# Fitting a minibinder to a WD40 domain sheet

The binder covers a stretch of beta sheet, with its adjoining loops, on the anaphase-promoting complex subunit 4 WD40 domain-containing protein from an unclassified Acaryochloris. This surface mixes valine, leucine and alanine with polar and charged residues. All structures and binding outcomes here are computed, not measured.

Target sequence: MDYILSLATADQKRTRLATANNRGQIQLWNLQPCLSSTARCELLDQWTADSEGVRAVALSADGCYLASGGESGKTMVWPLNPRGDRSSQFTQGQVLDQSSRSINTVDILRVRDEILVARGGDDTQVSLYRTSALSSTCP

Starting binder, 67 residues: SEKMKELEKKMAKLTEKFFEKLREIVEENPDMSVDEIFDLIQKLPEEVQKEIKEALKEMEEEQKKEQ

Folding the sequences together gives this model.
Amino acid sequence: MDYILSLATADQKRTRLATANNRGQIQLWNLQPCLSSTARCELLDQWTADSEGVRAVALSADGCYLASGGESGKTMVWPLNPRGDRSSQFTQGQVLDQSSRSINTVDILRVRDEILVARGGDDTQVSLYRTSALSSTCP
Amino acid sequence: SEKMKELEKKMAKLTEKFFEKLREIVEENPDMSVDEIFDLIQKLPEEVQKEIKEALKEMEEEQKKEQ
Repeated sequence: MDYILSLATADQKRTRLATANNRGQIQLWNLQPCLSSTARCELLDQWTADSEGVRAVALSADGCYLASGGESGKTMVWPLNPRGDRSSQFTQGQVLDQSSRSINTVDILRVRDEILVARGGDDTQVSLYRTSALSSTCP
Repeated sequence: SEKMKELEKKMAKLTEKFFEKLREIVEENPDMSVDEIFDLIQKLPEEVQKEIKEALKEMEEEQKKEQ
């Protein structure tokens, strides 16, 4: 069975859950049905974000952006729709950096129309990246 | 090894402290432009990096003492 390596919630959308596993998959969930009743949780999206494992994920507070850190050394950002699935225009994500070693921690902040992503990894480096908030569909 | 796991834990704590400081600066400065905020926070990775280097040196010195 696959192992979950990281979980993340959005501070302003606490029933939104991102999971990352050892096979490089990210899953996005709506927990509302399963928290409020015996219904199953809703899977909103699933994709392969890394050729190896994804060790870390983070959601911006508004739930509109996800950052991921992969064992392949990629630090990536993924724009999301308001529903919580990937933006159709950016389904491939954006690579912010490529390290030779695993990325083990990430965090993401939306500051106005920009995104700040921080990461740490096995290369013993802590880095900060800046990119534009590209999706206007997620307020 | 046990020492490598200890380093990983310390690095994780330093990284979390760095993330908390970033959030603090962004939240405490609503009137600053994005460029001004980024200029302030750009130096934080270097401070955390120094603490990581010190932790690595401490672990190397402890390994030498075991000889």

The binder lays two helices, joined by a loop, against the sheet. Each variant is made from the best design so far, called the reference, and compared with it.

## Helix 2 and the connecting loop

What does D35E+P45V do in helix 2?

Prediction: Predicted affinity is lower. In the reference, binder D35 forms a salt bridge with target R130, and P45 grazes target V126 and L128. Glutamate keeps the charge but reaches farther, while valine removes proline's backbone constraint. The variant cannot be placed reliably, so the cause stays open.

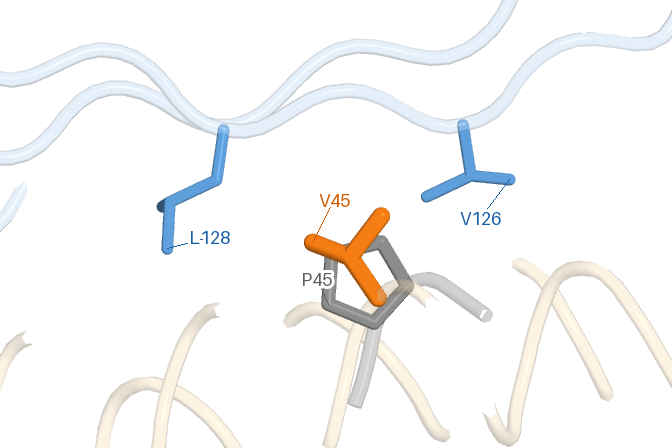
P45V near target V126 and L128, overlaid on the reference pose, with the old side chain gray, the new one orange and target residues blue. The close-ups each come from a single predicted structure, whose polar contacts are dashed; the text follows the consensus of the predictions, so the two can differ.

How does D31I+I52Y, in the loop and helix 2, fare?

Prediction: It lowers predicted affinity. Binder D31 only brushes target R112, as I52 does target T124 and V126. The variant has no dependable modelled position; losing an acid near arginine or crowding the sheet with tyrosine might be responsible.

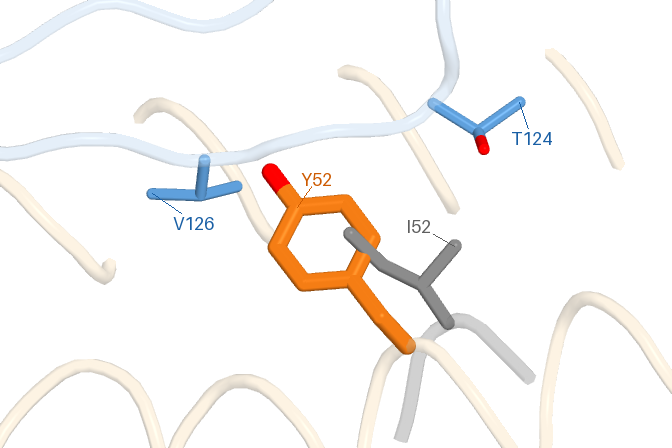
I52Y overlaid on the reference pose beside target T124 and V126.

What about P30W+V34T, where the loop leads into helix 2?

Prediction: Predicted affinity is much higher, and this variant becomes the reference. Binder W30 keeps proline's backbone hydrogen bond to target R112 and adds packing against V111 and R112. Binder V34 touches target V111, R112 and E114, whereas T34 retains only E114. Elsewhere, binder F18 and F19 reach more of the sheet, though V26 leaves target V111 and F38 leaves target L128. The broad tryptophan ring plausibly covers this edge better, but neither mutation is tested alone.

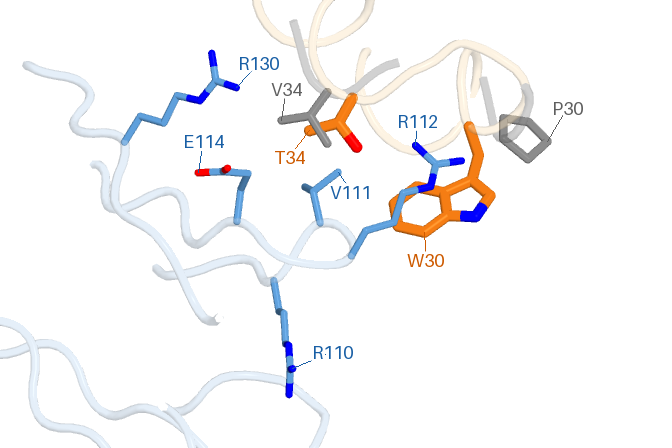
P30W+V34T with target V111, R112 and E114.

## The face of the sheet

What follows from F19M+R23E in helix 1?

Prediction: Predicted affinity falls steeply. Binder F19 lies across target T105, V106, D107, A118 and R119, while R23 forms a salt bridge with target D107 and rests on L109. No reliable complex emerges. Methionine gives up the flat ring, and glutamate would probably repel D107.

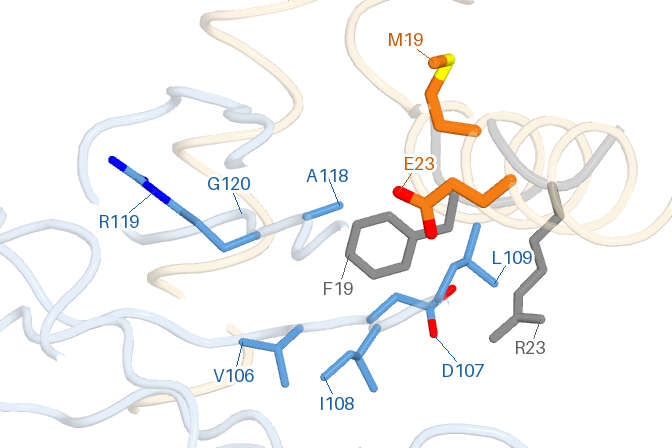
F19M+R23E overlaid on the reference pose near target D107, L109 and A118.

How does the binder respond to F18V+M32Q, in helix 1 and the loop?

Prediction: Its predicted affinity is lower. Binder F18 spans target A118, V126 and S127, but valine reaches only V126. Binder Q32 preserves the backbone hydrogen bond to target R112, which needs no particular side chain. Reduced coverage at position 18 seems the likelier cost, although neighboring contacts also shift.

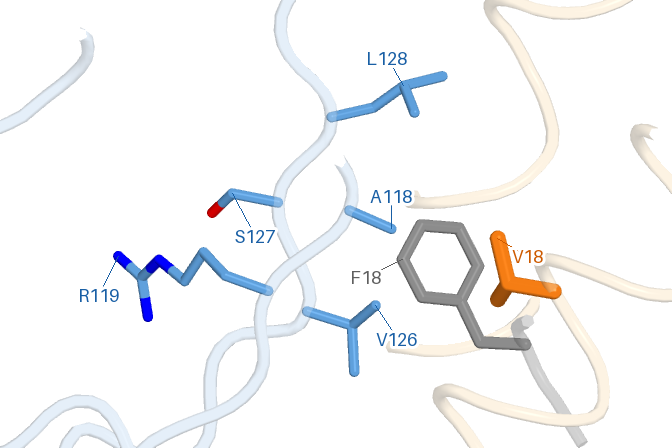
F18V with target A118, V126 and S127.

What happens with I37P+F38L in helix 2?

Prediction: The result is a much lower predicted affinity. Binder I37 skims target V111 and R112, while F38 sits against target E114, L116 and R130. The variant's placement is uncertain. Proline may disrupt the helix, and leucine offers less surface than the ring it replaces.

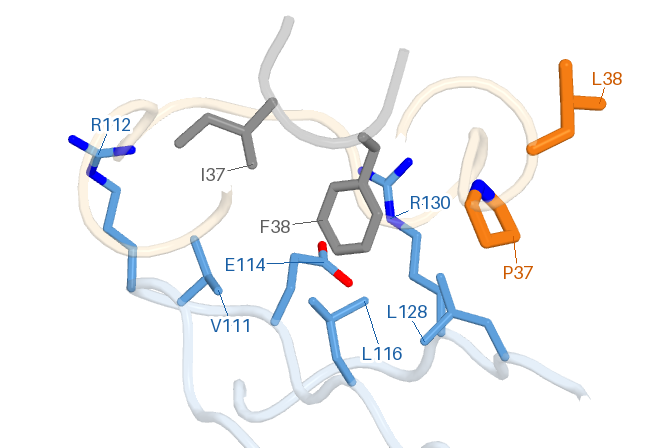
I37P+F38L overlaid on the reference pose near target V111, L116 and R130.

And L22H+I52V, with a mutation in each helix?

Prediction: Predicted affinity drops sharply. Binder L22 nestles against target L109 and L128, and I52 meets target V126 in this reference. New contacts cannot be assigned with confidence, but polar histidine likely suits those leucines poorly, and valine shortens the reach of position 52.

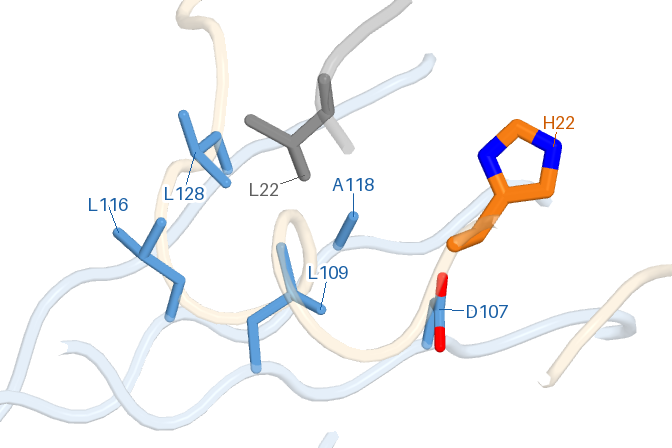
L22H overlaid on the reference pose beside target L109 and L128.

What is the effect of F19M+D39E, in helices 1 and 2?

Prediction: This pair has far lower predicted affinity. Binder M19 keeps target D107 but trades the ring's other partners for I108 and L109, while binder L22 loses L109. Neither acid at binder position 39 touches the target consistently, which suggests that the altered packing at 19 matters more.

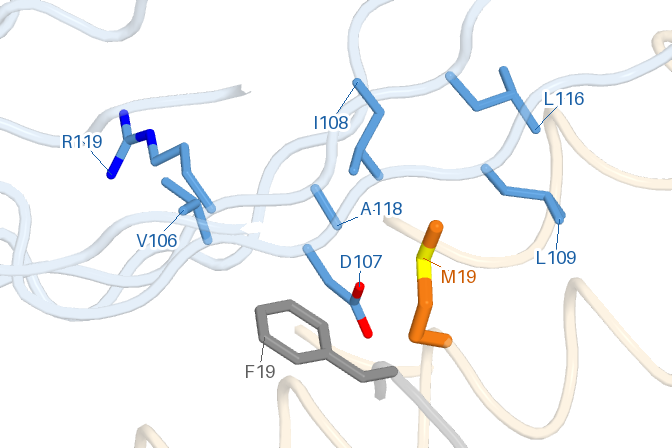
F19M with target D107, I108, L109 and A118.

How does V26L+F38Y, on either side of the loop, compare?

Prediction: Predicted affinity is much lower. Binder V26 contacts target L109, and F38 contacts target E114, L116 and R130. Both replacements add bulk, and tyrosine brings a hydroxyl that may need a partner. Crowding is possible, but there is no trustworthy arrangement to confirm it.

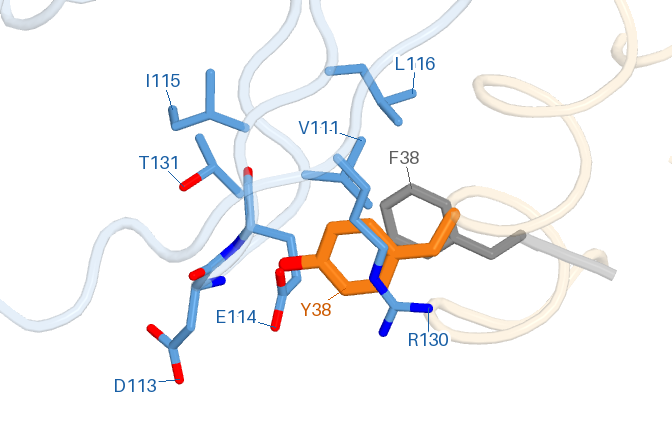
F38Y overlaid on the reference pose near target E114, L116 and R130.

What does F19L+P45F do to the two helices' fit?

Prediction: It greatly lowers predicted affinity, and the new contacts are uncertain. Leucine is hydrophobic but may not reproduce binder F19's spread across target T105 to D107, A118 and R119. Binder position 45, only lightly touching target V126 and L128 as proline, must also accommodate a large ring.

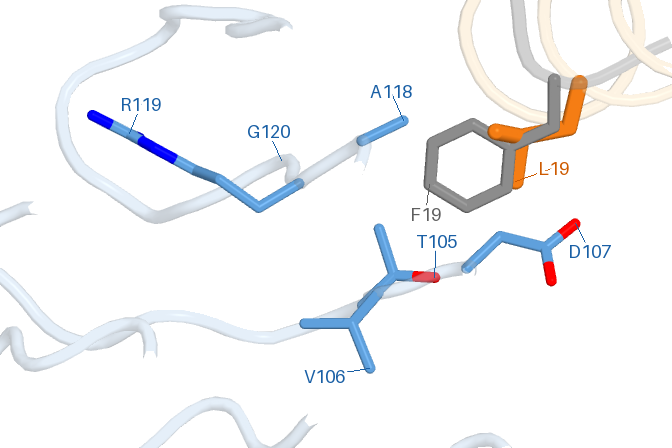
F19L with target T105, D107, A118 and R119.

What if helix 1 carries F19L+L22R?

Prediction: Predicted affinity is again far lower, with no convincing bound arrangement. Besides losing the F19 ring, the binder puts a charge where L22 meets target L109 and L128. Burying arginine among leucines is probably costly.

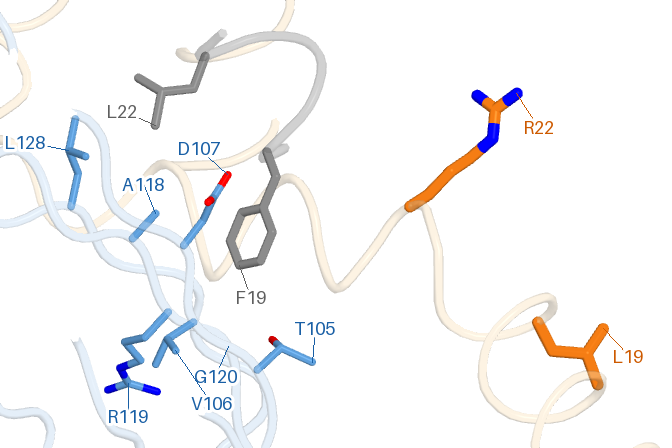
F19L+L22R overlaid on the reference pose near target D107, A118 and L128.

## Helix 1 and the rim of the interface

Where does M11K+D35K, with a new lysine in each helix, lead?

Prediction: It leads to much lower predicted affinity. Binder M11 rests on target T124, and D35 pairs with target R130. The variant cannot be positioned confidently, but K35 would replace an attraction with like charges, and K11 adds charge at a packing site.

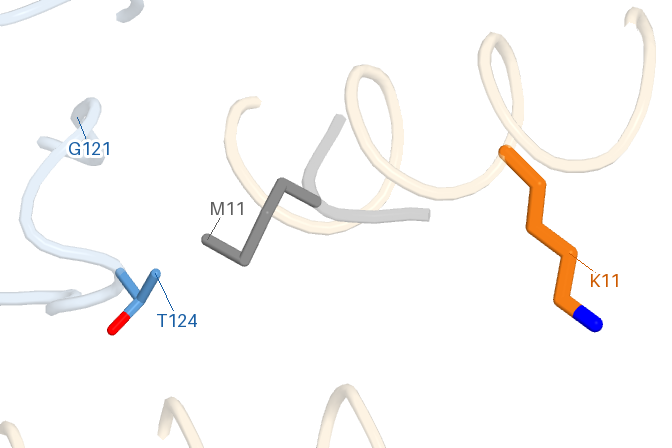
M11K overlaid on the reference pose beside target G121 and T124.

How do the adjacent helix 1 mutations F18L+F19M fare?

Prediction: Predicted affinity goes down. Binder L18 loses target S127 and only grazes A118 and V126. Binder M19 keeps target D107 and A118 but exchanges its other partners for I108 and L109. Both rings may supply useful coverage, though the contacts do not clearly explain why this loss is milder than with F19M+D39E.

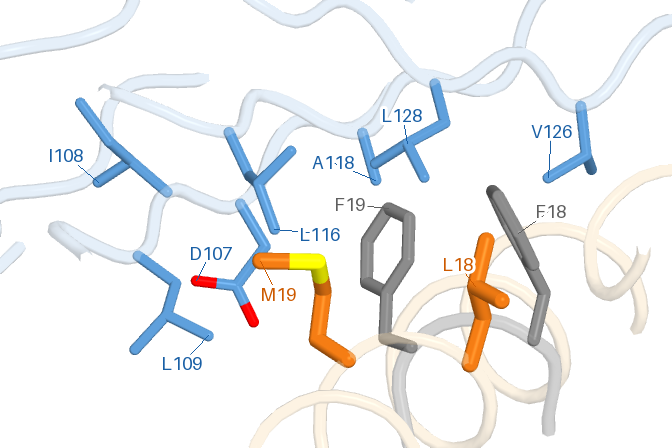
F18L+F19M with target D107, L109, A118 and V126.

What comes of E8R+T34N, early in each helix?

Prediction: Predicted affinity is far higher, making this the new reference. Binder E8 has no lasting target contact, whereas R8 lies against target D122 and forms a salt bridge with it, despite the nearby positive charge of target R55. Binder N34 replaces threonine's packing on target E114 with hydrogen bonds to R112, D113, E114 and the V111 backbone. Binder L7 and T15 also gain target T124 and V126, respectively, while F38 loses target L116. Both charge pairing and the amide's ability to donate and accept hydrogen bonds may contribute.

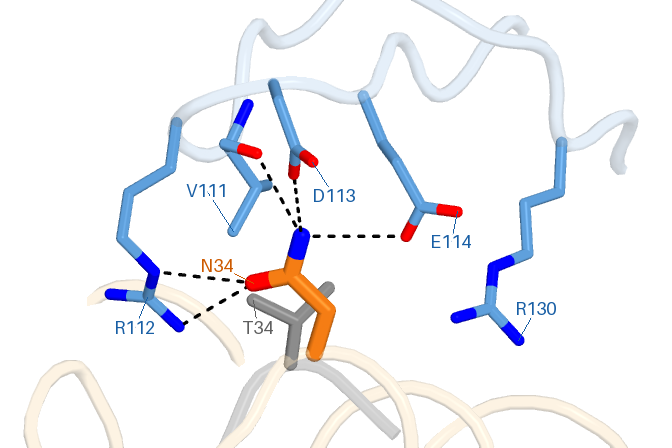
T34N with target V111, R112, D113 and E114.

What does L7F+L22A change in helix 1?

Prediction: It brings a large fall in predicted affinity. Binder F7 touches target T124 as leucine does, but A22 no longer reaches target L109 and L128. Binder F19 also loses target T105 and V106. Alanine probably leaves a gap over the target's leucines.

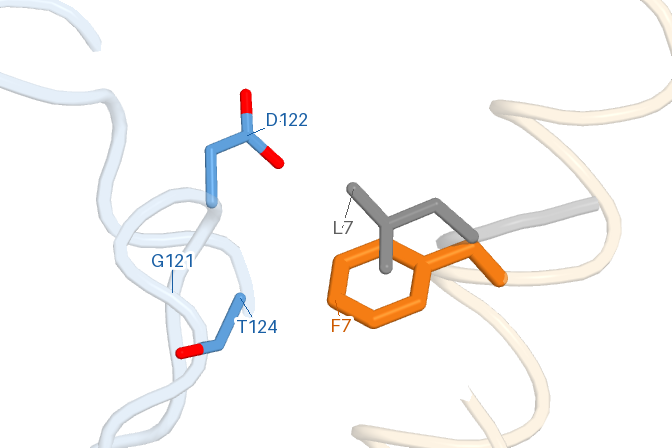
L7F with target G121, D122 and T124.

How about M11L+L22A in the same helix?

Prediction: Predicted affinity is much lower here too. Binder position 11 moves from target T124 to V126, while A22 loses target L128 and scarcely reaches L109. Binder L7 and T15 lose their packing as well. The shared L22A is a reasonable suspect, though it is never tested alone.

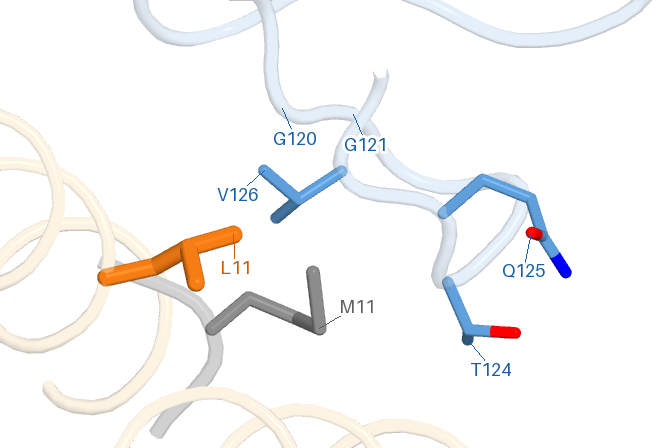
M11L with target T124, Q125 and V126.

What happens when helix 1 carries M11L+F19M?

Prediction: The variant's predicted affinity is far lower. Binder L11 still touches target T124, and M19 keeps all the ring's partners; only binder L7's contact with target T124 disappears. These contacts do not account for so large a drop.

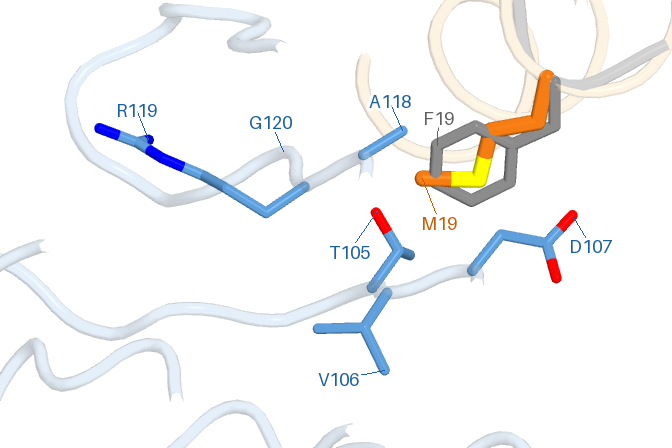
F19M with target T105, V106, D107, A118 and R119.

## The whole interface

The best design is the E8R+T34N variant, which also carries P30W. It differs from the start by E8R+P30W+V34N and has much higher predicted affinity.

Final binder: SEKMKELRKKMAKLTEKFFEKLREIVEENWDMSNDEIFDLIQKLPEEVQKEIKEALKEMEEEQKKEQ

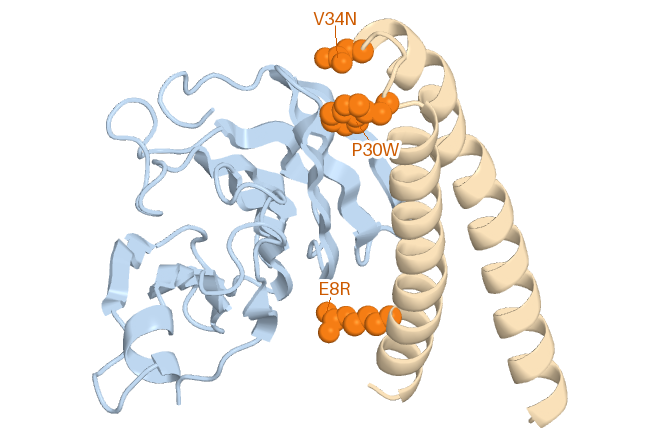
The final complex, with the target pale blue, the binder pale orange and the side chains of E8R+P30W+V34N as orange spheres.

The predictions favor a hydrophobic center on the binder: phenylalanines at 18 and 19 across the strands around target A118, leucine at 22 against target L109 and L128, and phenylalanine at 38 against target R130. Binder M11, V26, I41, V48 and I52 extend this packing, and Q49 hydrogen-bonds to the target backbone at T124 and V126.

Around that center, they favor complementary charges, with binder R8 facing target D122, R23 facing target D107 and D35 facing target R130. At the target's V111 to E114 turn, they favor a broad aromatic at binder position 30 and a hydrogen-bonding amide at 34.

Because mutations come in pairs, each single-position preference is an inference. Still, the predictions argue against replacing the central rings, even with other hydrophobic side chains, making position 22 small or polar, reversing the charges at 23 or 35, or introducing proline at 37.